# A minibinder against a bacterial helix-turn-helix protein

Target sequence: MPAKIEIDPYILDTLMRDLVGHDHRPSAYLVYLALVADAVNGRSTLSHAELAGRTGLSKRAVQDALRHLAGRGLVIVTRTHRTEPAVVEPRFPWRERRGTSAG

Starting binder, 71 residues: QAEEEDLDFDFGEFLRAIERGDMPDEMSPRAQRGVARIARTFRSPAAGAIFIRAVRRMYAFKVELRRRREQ

Predicted complex (target, then binder):
Amino acid sequence: MPAKIEIDPYILDTLMRDLVGHDHRPSAYLVYLALVADAVNGRSTLSHAELAGRTGLSKRAVQDALRHLAGRGLVIVTRTHRTEPAVVEPRFPWRERRGTSAG
Amino acid sequence: QAEEEDLDFDFGEFLRAIERGDMPDEMSPRAQRGVARIARTFRSPAAGAIFIRAVRRMYAFKVELRRRREQ
Repeated sequence: MPAKIEIDPYILDTLMRDLVGHDHRPSAYLVYLALVADAVNGRSTLSHAELAGRTGLSKRAVQDALRHLAGRGLVIVTRTHRTEPAVVEPRFPWRERRGTSAG
Repeated sequence: QAEEEDLDFDFGEFLRAIERGDMPDEMSPRAQRGVARIARTFRSPAAGAIFIRAVRRMYAFKVELRRRREQ
């Protein structure tokens, strides 16, 4: 039975207008969306090749997108060693700037 | 047959056209089918549906920005 996936409306509205309109980076926006949709426990292990297949982008476009997203604080890319797959954690900085409810 | 031509859909060029503002005012049926084909690679139908919605919203936004600039 398919389950409905809820997505933060900020991602569909405000973030989209920021990345696509202000930054002129539609591919970065779509890569971000693919990472959010894939993440398990806040982390995605999709390779650049898998991201390219999932988004229809070239591997180079995926690399450029990830670099842009990291520069904007929208992802954290962790590599323990060059031979290991990178782990990508999507971030949601708009939630962090509005303060935290510690309870 | 249109389905076979859809396998040649170049999504990268589609996105570059959107980035440049060179796309038609309305997403063509071929582009709609190409986007849907990519959406089927997602882990679930719901994730694919979100992808399609995001692409359509992005496209409409860029068309609107272009129209405002040309006025």

The target, a bacterial helix-turn-helix protein, offered a largely nonpolar site built from Leu12, Met16, Val20, Pro26, Tyr29, Leu30 and Leu33. Its Ile5 and Ile7 formed one rim, and the stretch from Arg54 to Leu57 another. The starting binder laid helix 4 across this surface, with further contacts from helices 2 and 3 and the loop before helix 4.

Every structure and binding effect described here was predicted by computation, not measured. Each step made substitutions in the parent, meaning the best design up to that point, and was compared with it.

## Helix 4 and its neighbours

Step 1 made F42H+V55I+R57Y. Binder Phe42 had rested against target Ala34, Ala37 and Arg54, and Val55 against target Leu30, while Arg57 had formed a hydrogen bond to the target's Leu12 backbone and a salt bridge with its Asp13. Predicted binding was weaker. His42 hydrogen-bonded to the target's Arg54 backbone but left both alanines, Ile55 still met Leu30, and Tyr57 merely lay against Leu12. Losing the arginine's polar bonds was a plausible cause, although the three substitutions were not separated.

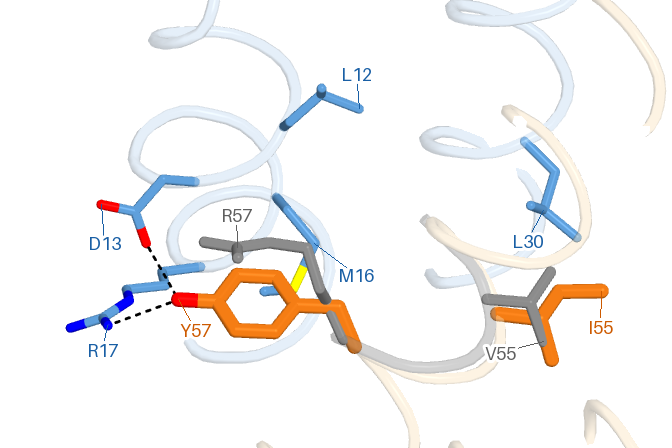
R57Y and V55I near target Leu12, Asp13 and Leu30, with old side chains in gray, new ones in orange and target residues in blue. Each close-up shows one of several predicted models, with close polar atoms joined by dashes; the text goes by what most predictions agree on, which may be fewer bonds.

Step 2 tried I52R+F61Y. Binder Ile52 had no lasting contact with the target, whereas Phe61 had covered target Met16, Arg17, Val20 and Gly21. The variant scored level with the parent and was not kept. Arg52 found no steady partner either, and Tyr61 retained the ring's contacts except with Val20. The patch seemed to accept either aromatic side chain.

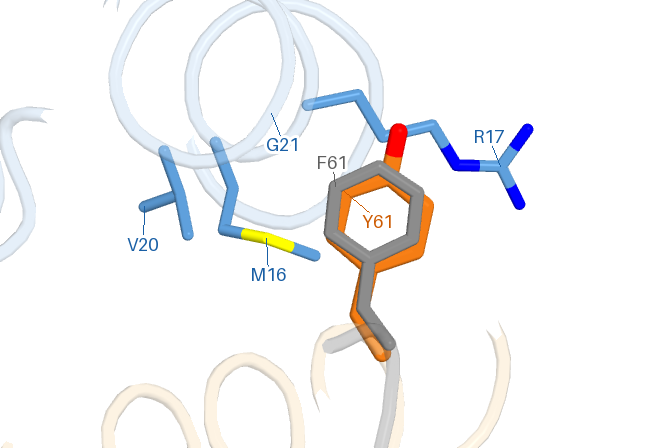
F61Y beside target Met16, Arg17, Val20 and Gly21.

In step 3, I50V+K62L replaced an isoleucine that had touched target Ile5, Ile7 and Leu33 and a lysine that had leaned on target Val20. Predicted binding hardly changed, and the parent stayed. Leu62 still met Val20, suggesting that the lysine had served through its hydrocarbon stem. The shorter Val50 reached only Ile5, a loss perhaps offset by a new backbone hydrogen bond between binder Gly12 and target Gly56.

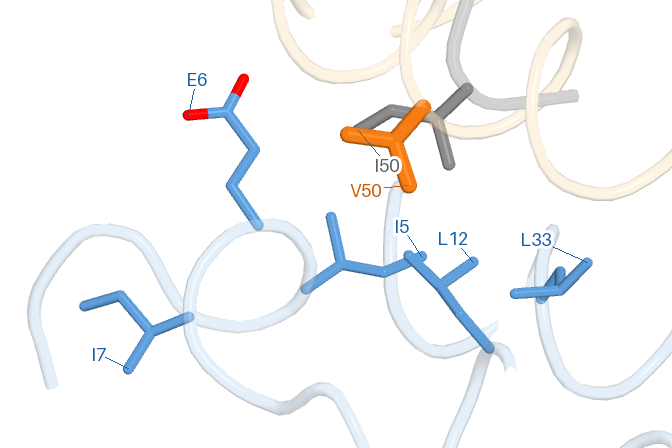
I50V with target Ile5, Ile7, Leu12 and Leu33.

Step 4 introduced R57Q+M58A. Binder Arg57 had bonded to target Leu12 and Asp13, and Met58 had nestled among target Met16, Val20, Pro26 and Leu30. This design came out behind in the prediction. Gln57 only grazed target Leu12 and Met16, and Ala58 reached Met16 alone. A neutral glutamine cannot form a salt bridge, and a methyl group cannot fill a methionine's space, so either change could have contributed.

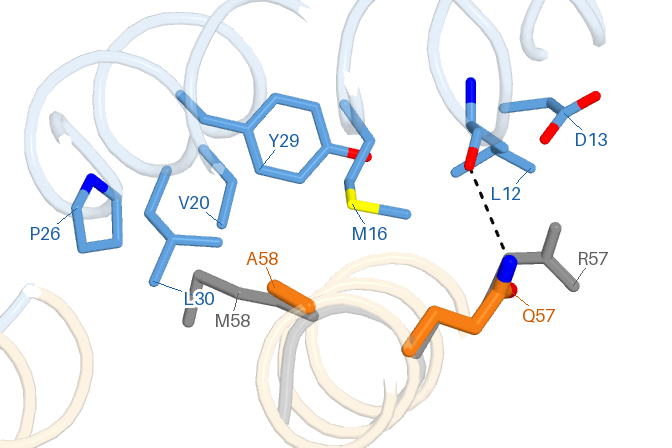
M58A and R57Q among target Leu12, Asp13, Met16, Val20, Pro26 and Leu30.

## Helices 2 and 3 and the loop

Step 5 combined L15K+R57D. Binder Leu15, on helix 2, had touched target Leu30 and Leu57, and binder Arg57 had paired with target Asp13. The variant was a far poorer predicted binder. It could not be placed reliably on the target, so its contacts were unknown. Lysine probably brought a charge into a nonpolar patch, while aspartate may have been repelled by Asp13.

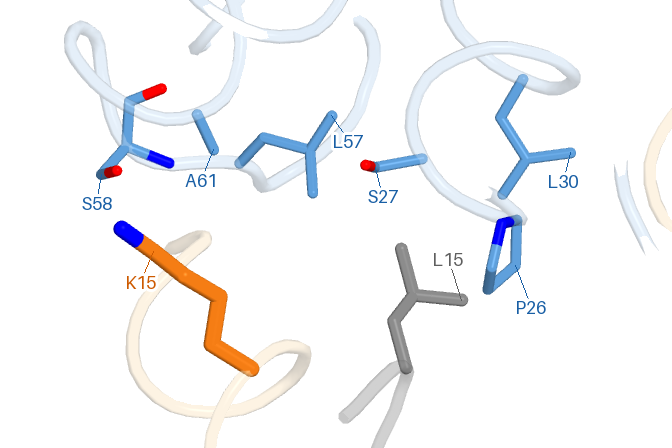
L15K overlaid on the parent's pose, near target Pro26, Ser27, Leu30 and Leu57.

Step 6 made the single substitution G34V in helix 3, where the binder's glycine had no stable contact with the target. Predicted binding was stronger, and the variant became the parent. Val34 made no stable contact either, although binder Glu19 now reached target His24. The contacts did not readily explain the gain. Glycine leaves a backbone flexible, so replacing it may have steadied the helix.

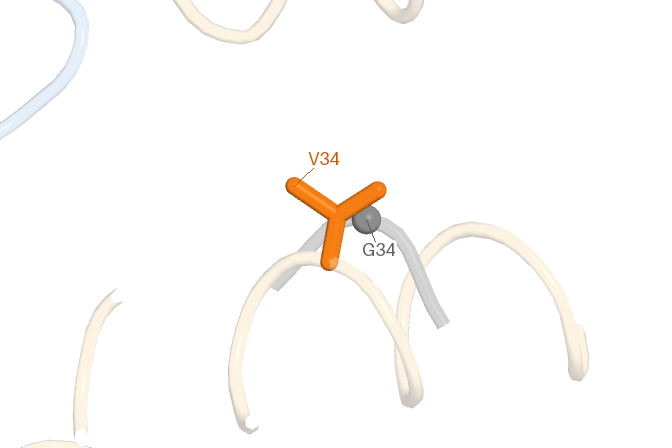
G34V in the binder, with no target residue near enough to be drawn.

Step 7 tested R43A in the binder's loop, where Arg43 had formed a salt bridge with target Asp38 and a hydrogen bond to its backbone. The prediction was essentially a tie, and the substitution was dropped. Ala43 only brushed target Arg54. The lost bonds were apparently worth little, as is common at an interface's edge, where water competes for charged groups.

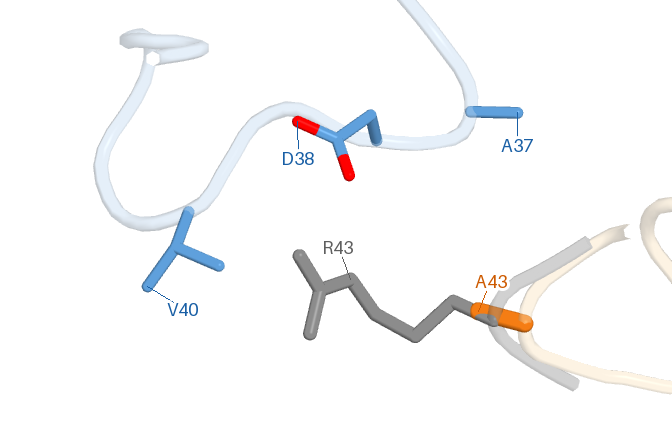
R43A near target Ala37, Asp38 and Val40.

## The middle of helix 4

In step 8, I50M+F51E+K62F altered binder Ile50, which in this parent touched target Ile5 and Ile7, along with Phe51 on target Leu30 and Lys62 on target Val20. The design scored far below the parent. No dependable model of the complex emerged. The likeliest cause was exchanging an aromatic ring for a carboxylate beside Leu30, since burying an unpaired charge is costly, but the other substitutions could not be excluded.

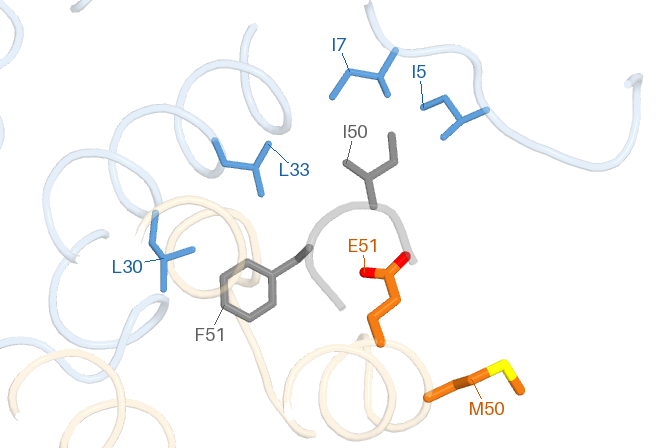
I50M and F51E superimposed on the parent's pose, with target Ile5, Ile7, Leu30 and Leu33.

Step 9 made I50L alone, again replacing the binder's contact with target Ile5 and Ile7. Predicted binding stayed about the same, so isoleucine remained. Leu50 gave up Ile5 and met target Ile7, Leu12 and Leu33. One set of nonpolar contacts seemed to have been traded for another of similar value.

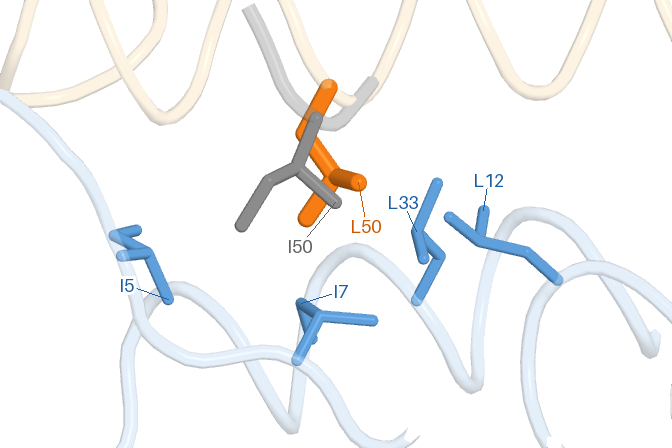
I50L among target Ile5, Ile7, Leu12 and Leu33.

Step 10 brought in E19D+I50T+A54D. Binder Glu19 had lain against target His24 and Pro26, Ile50 against target Ile5 and Ile7, and Ala54 against target Tyr29 and Leu33. The variant came out far behind in the prediction, and its position on the target was uncertain. Both helix 4 substitutions put polar groups on a nonpolar face, with the charged Asp54 a strong suspect. Shortening Glu19 may also have mattered.

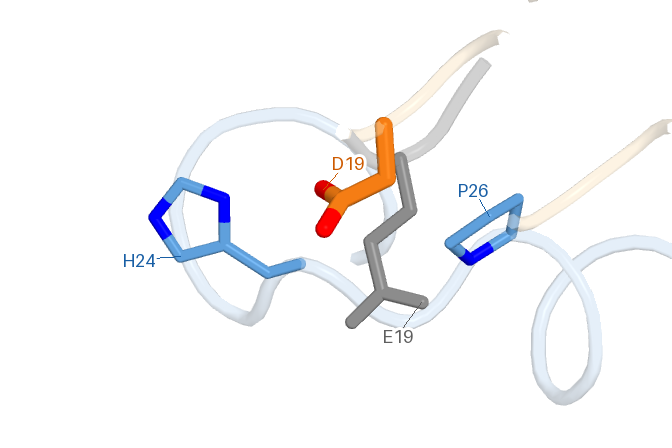
E19D laid onto the parent's pose, beside target His24 and Pro26.

## The rims and the nonpolar centre

Step 11 made T41N+F42N+L65E. Binder Thr41 had hydrogen-bonded through its backbone to target Arg54, Phe42 had touched target Ala34, Ala37 and Arg54, and Leu65 had grazed target Gly21. The result was a better predicted binder, and all three substitutions were carried forward. Asn41 sat against target Gly53 and hydrogen-bonded to its backbone, Asn42 kept only the Arg54 contact, and Glu65 remained peripheral.

Other contacts shifted too: binder Leu15 exchanged target Leu57 for Pro26, Phe51 replaced Phe11 against target Thr55, and Ala54 lost target Leu33. Small amides may have suited the backbone groups on this rim, but no single substitution could be credited.

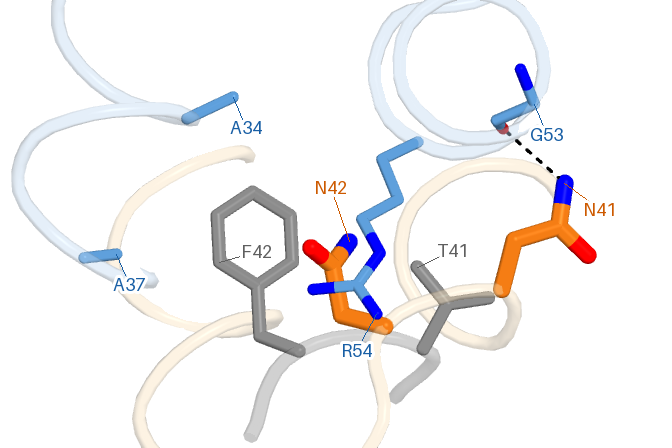
F42N and T41N with target Ala34, Ala37, Gly53 and Arg54.

Step 12 applied L15D+I50W+K62F. Binder Leu15 had covered target Pro26 and Leu30, Ile50 had met target Ile5 and Ile7, and Lys62 had met target Val20. Predicted binding was much weaker. Asp15 hydrogen-bonded to target Ser27 but abandoned Leu30, Trp50 lay against target Ile11, Leu12, Leu33 and Ala37, and Phe62 stayed on Val20. Binder Asn41 also lost its bond to target Gly53. The charge at position 15, the bulk at 50, or both had probably forced a less favorable fit despite the new contacts.

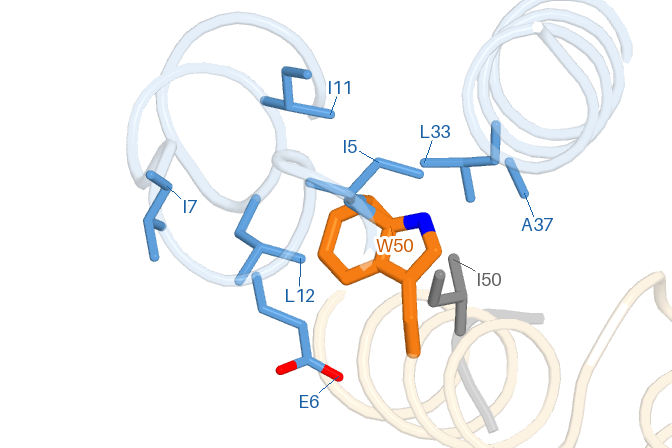
I50W among target Ile5, Ile7, Ile11, Leu12, Leu33 and Ala37.

In step 13, A54V enlarged a binder alanine that had touched target Tyr29. The design came out even with the parent in the prediction and was set aside. Val54 kept Tyr29 and added target Leu33. There appeared to be room for a slightly larger nonpolar group, but little reward for filling it.

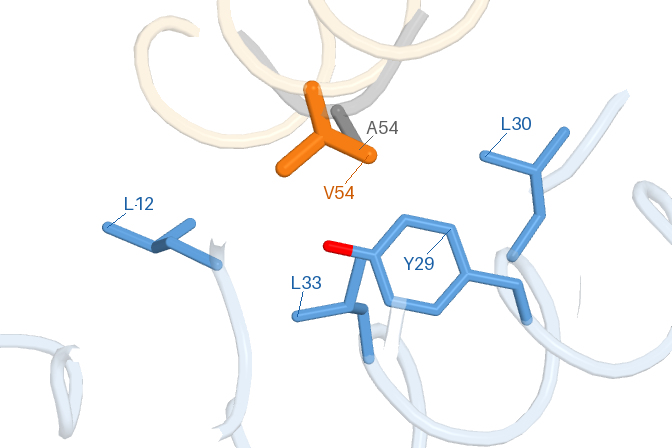
A54V near target Leu12, Tyr29, Leu30 and Leu33.

Step 14 tried A46W+R53I+M58W. Binder Ala46 had touched target Ile5, Arg53 had skimmed target Leu12, and Met58 had occupied the hollow between target Met16, Val20, Pro26 and Leu30. This variant scored far below the parent, and no trustworthy binding arrangement was found. One or both tryptophans were probably too large and rigid for the available space, although the change at position 53 might have contributed.

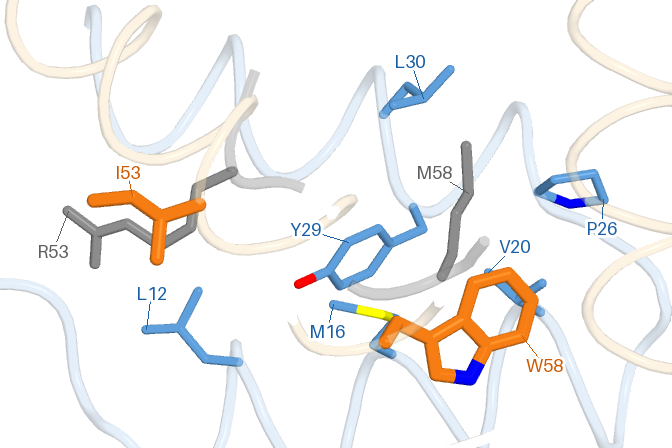
M58W and R53I overlaid on the parent's pose, with target Leu12, Met16, Val20, Pro26 and Leu30.

Step 15 made A47G, removing a binder methyl group that had lightly touched target Ile5 and Ala37. Predicted binding was about unchanged, and the parent was retained. Gly47 had no persistent target contact, which suggested that the methyl had added little.

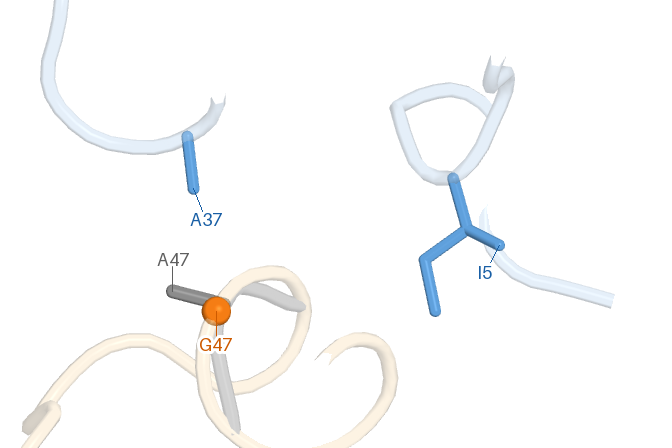
A47G beside target Ile5 and Ala37.

Step 16 paired R43G+I50L. In this parent, binder Arg43 had lain against target Arg54, placing two positive charges close together, and Ile50 had touched target Ile5 and Ile7. The variant came out ahead in the prediction and was kept. Gly43 only grazed Arg54, Leu50 met target Ile7 and Leu33, and binder Asn42 gained a hydrogen bond to the Arg54 backbone.

Relief of charge repulsion and a more pliable loop offered one explanation. However, R43A and I50L had each made little difference in an earlier parent, where Arg43 paired with target Asp38. The gain could therefore have depended on glycine itself, on the combination, or on the changed surroundings.

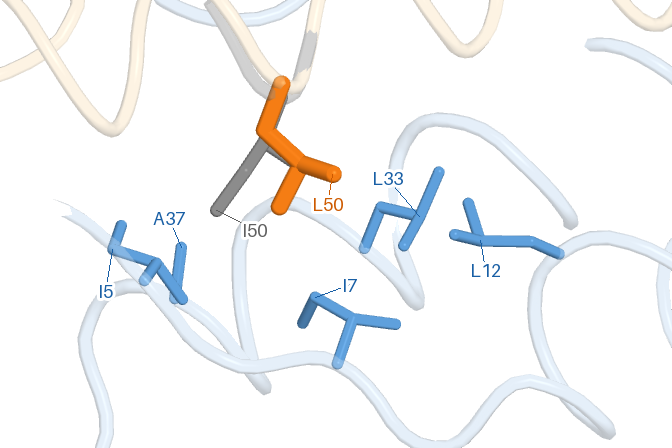
I50L with target Ile5, Ile7, Leu12, Leu33 and Ala37.

## The whole interface

The best design came from step 16 and carried G34V+T41N+F42N+R43G+I50L+L65E. It was a far better predicted binder than the starting design, and its interface was modelled with confidence.

Final sequence: QAEEEDLDFDFGEFLRAIERGDMPDEMSPRAQRVVARIARNNGSPAAGALFIRAVRRMYAFKVEERRRREQ

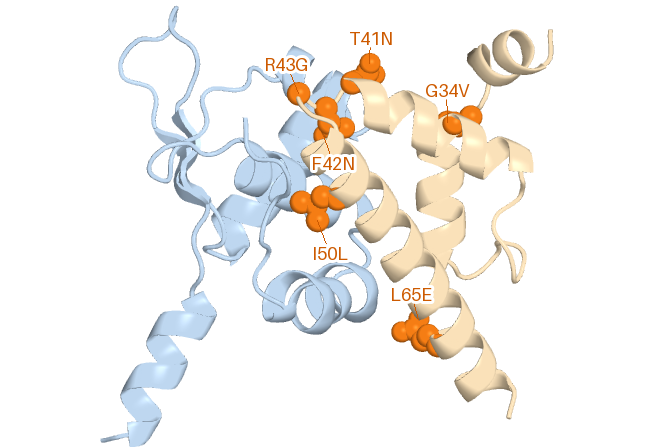
The final complex, with the target in pale blue, the binder in pale orange and side chains that differ from the start as orange spheres.

The predictions favored keeping a nonpolar binder face over the target's centre. Binder Phe11, Leu15, Phe51 and Val55 gathered around target Leu30, flexible Met58 filled the neighbouring hollow, and an aromatic ring at 61 covered target Met16 and Gly21. Binder position 50 suited a medium aliphatic side chain, and 54 a small nonpolar one. Arg57 seemed worth retaining for its hydrogen bond to the target's Leu12 backbone, although it was never changed alone and its salt bridge was absent from the final model.

Toward the edge, the predictions favored asparagines at binder positions 41 and 42, bonded to the backbone of target Gly53 and Arg54, together with glycine at 43 in place of a positive charge. Away from the contacts, they preferred valine to glycine at 34. They most strongly disfavored designs with charges at binder positions 15, 51 or 54, or tryptophan at 46, 50 or 58, though each of these was seen only alongside other substitutions.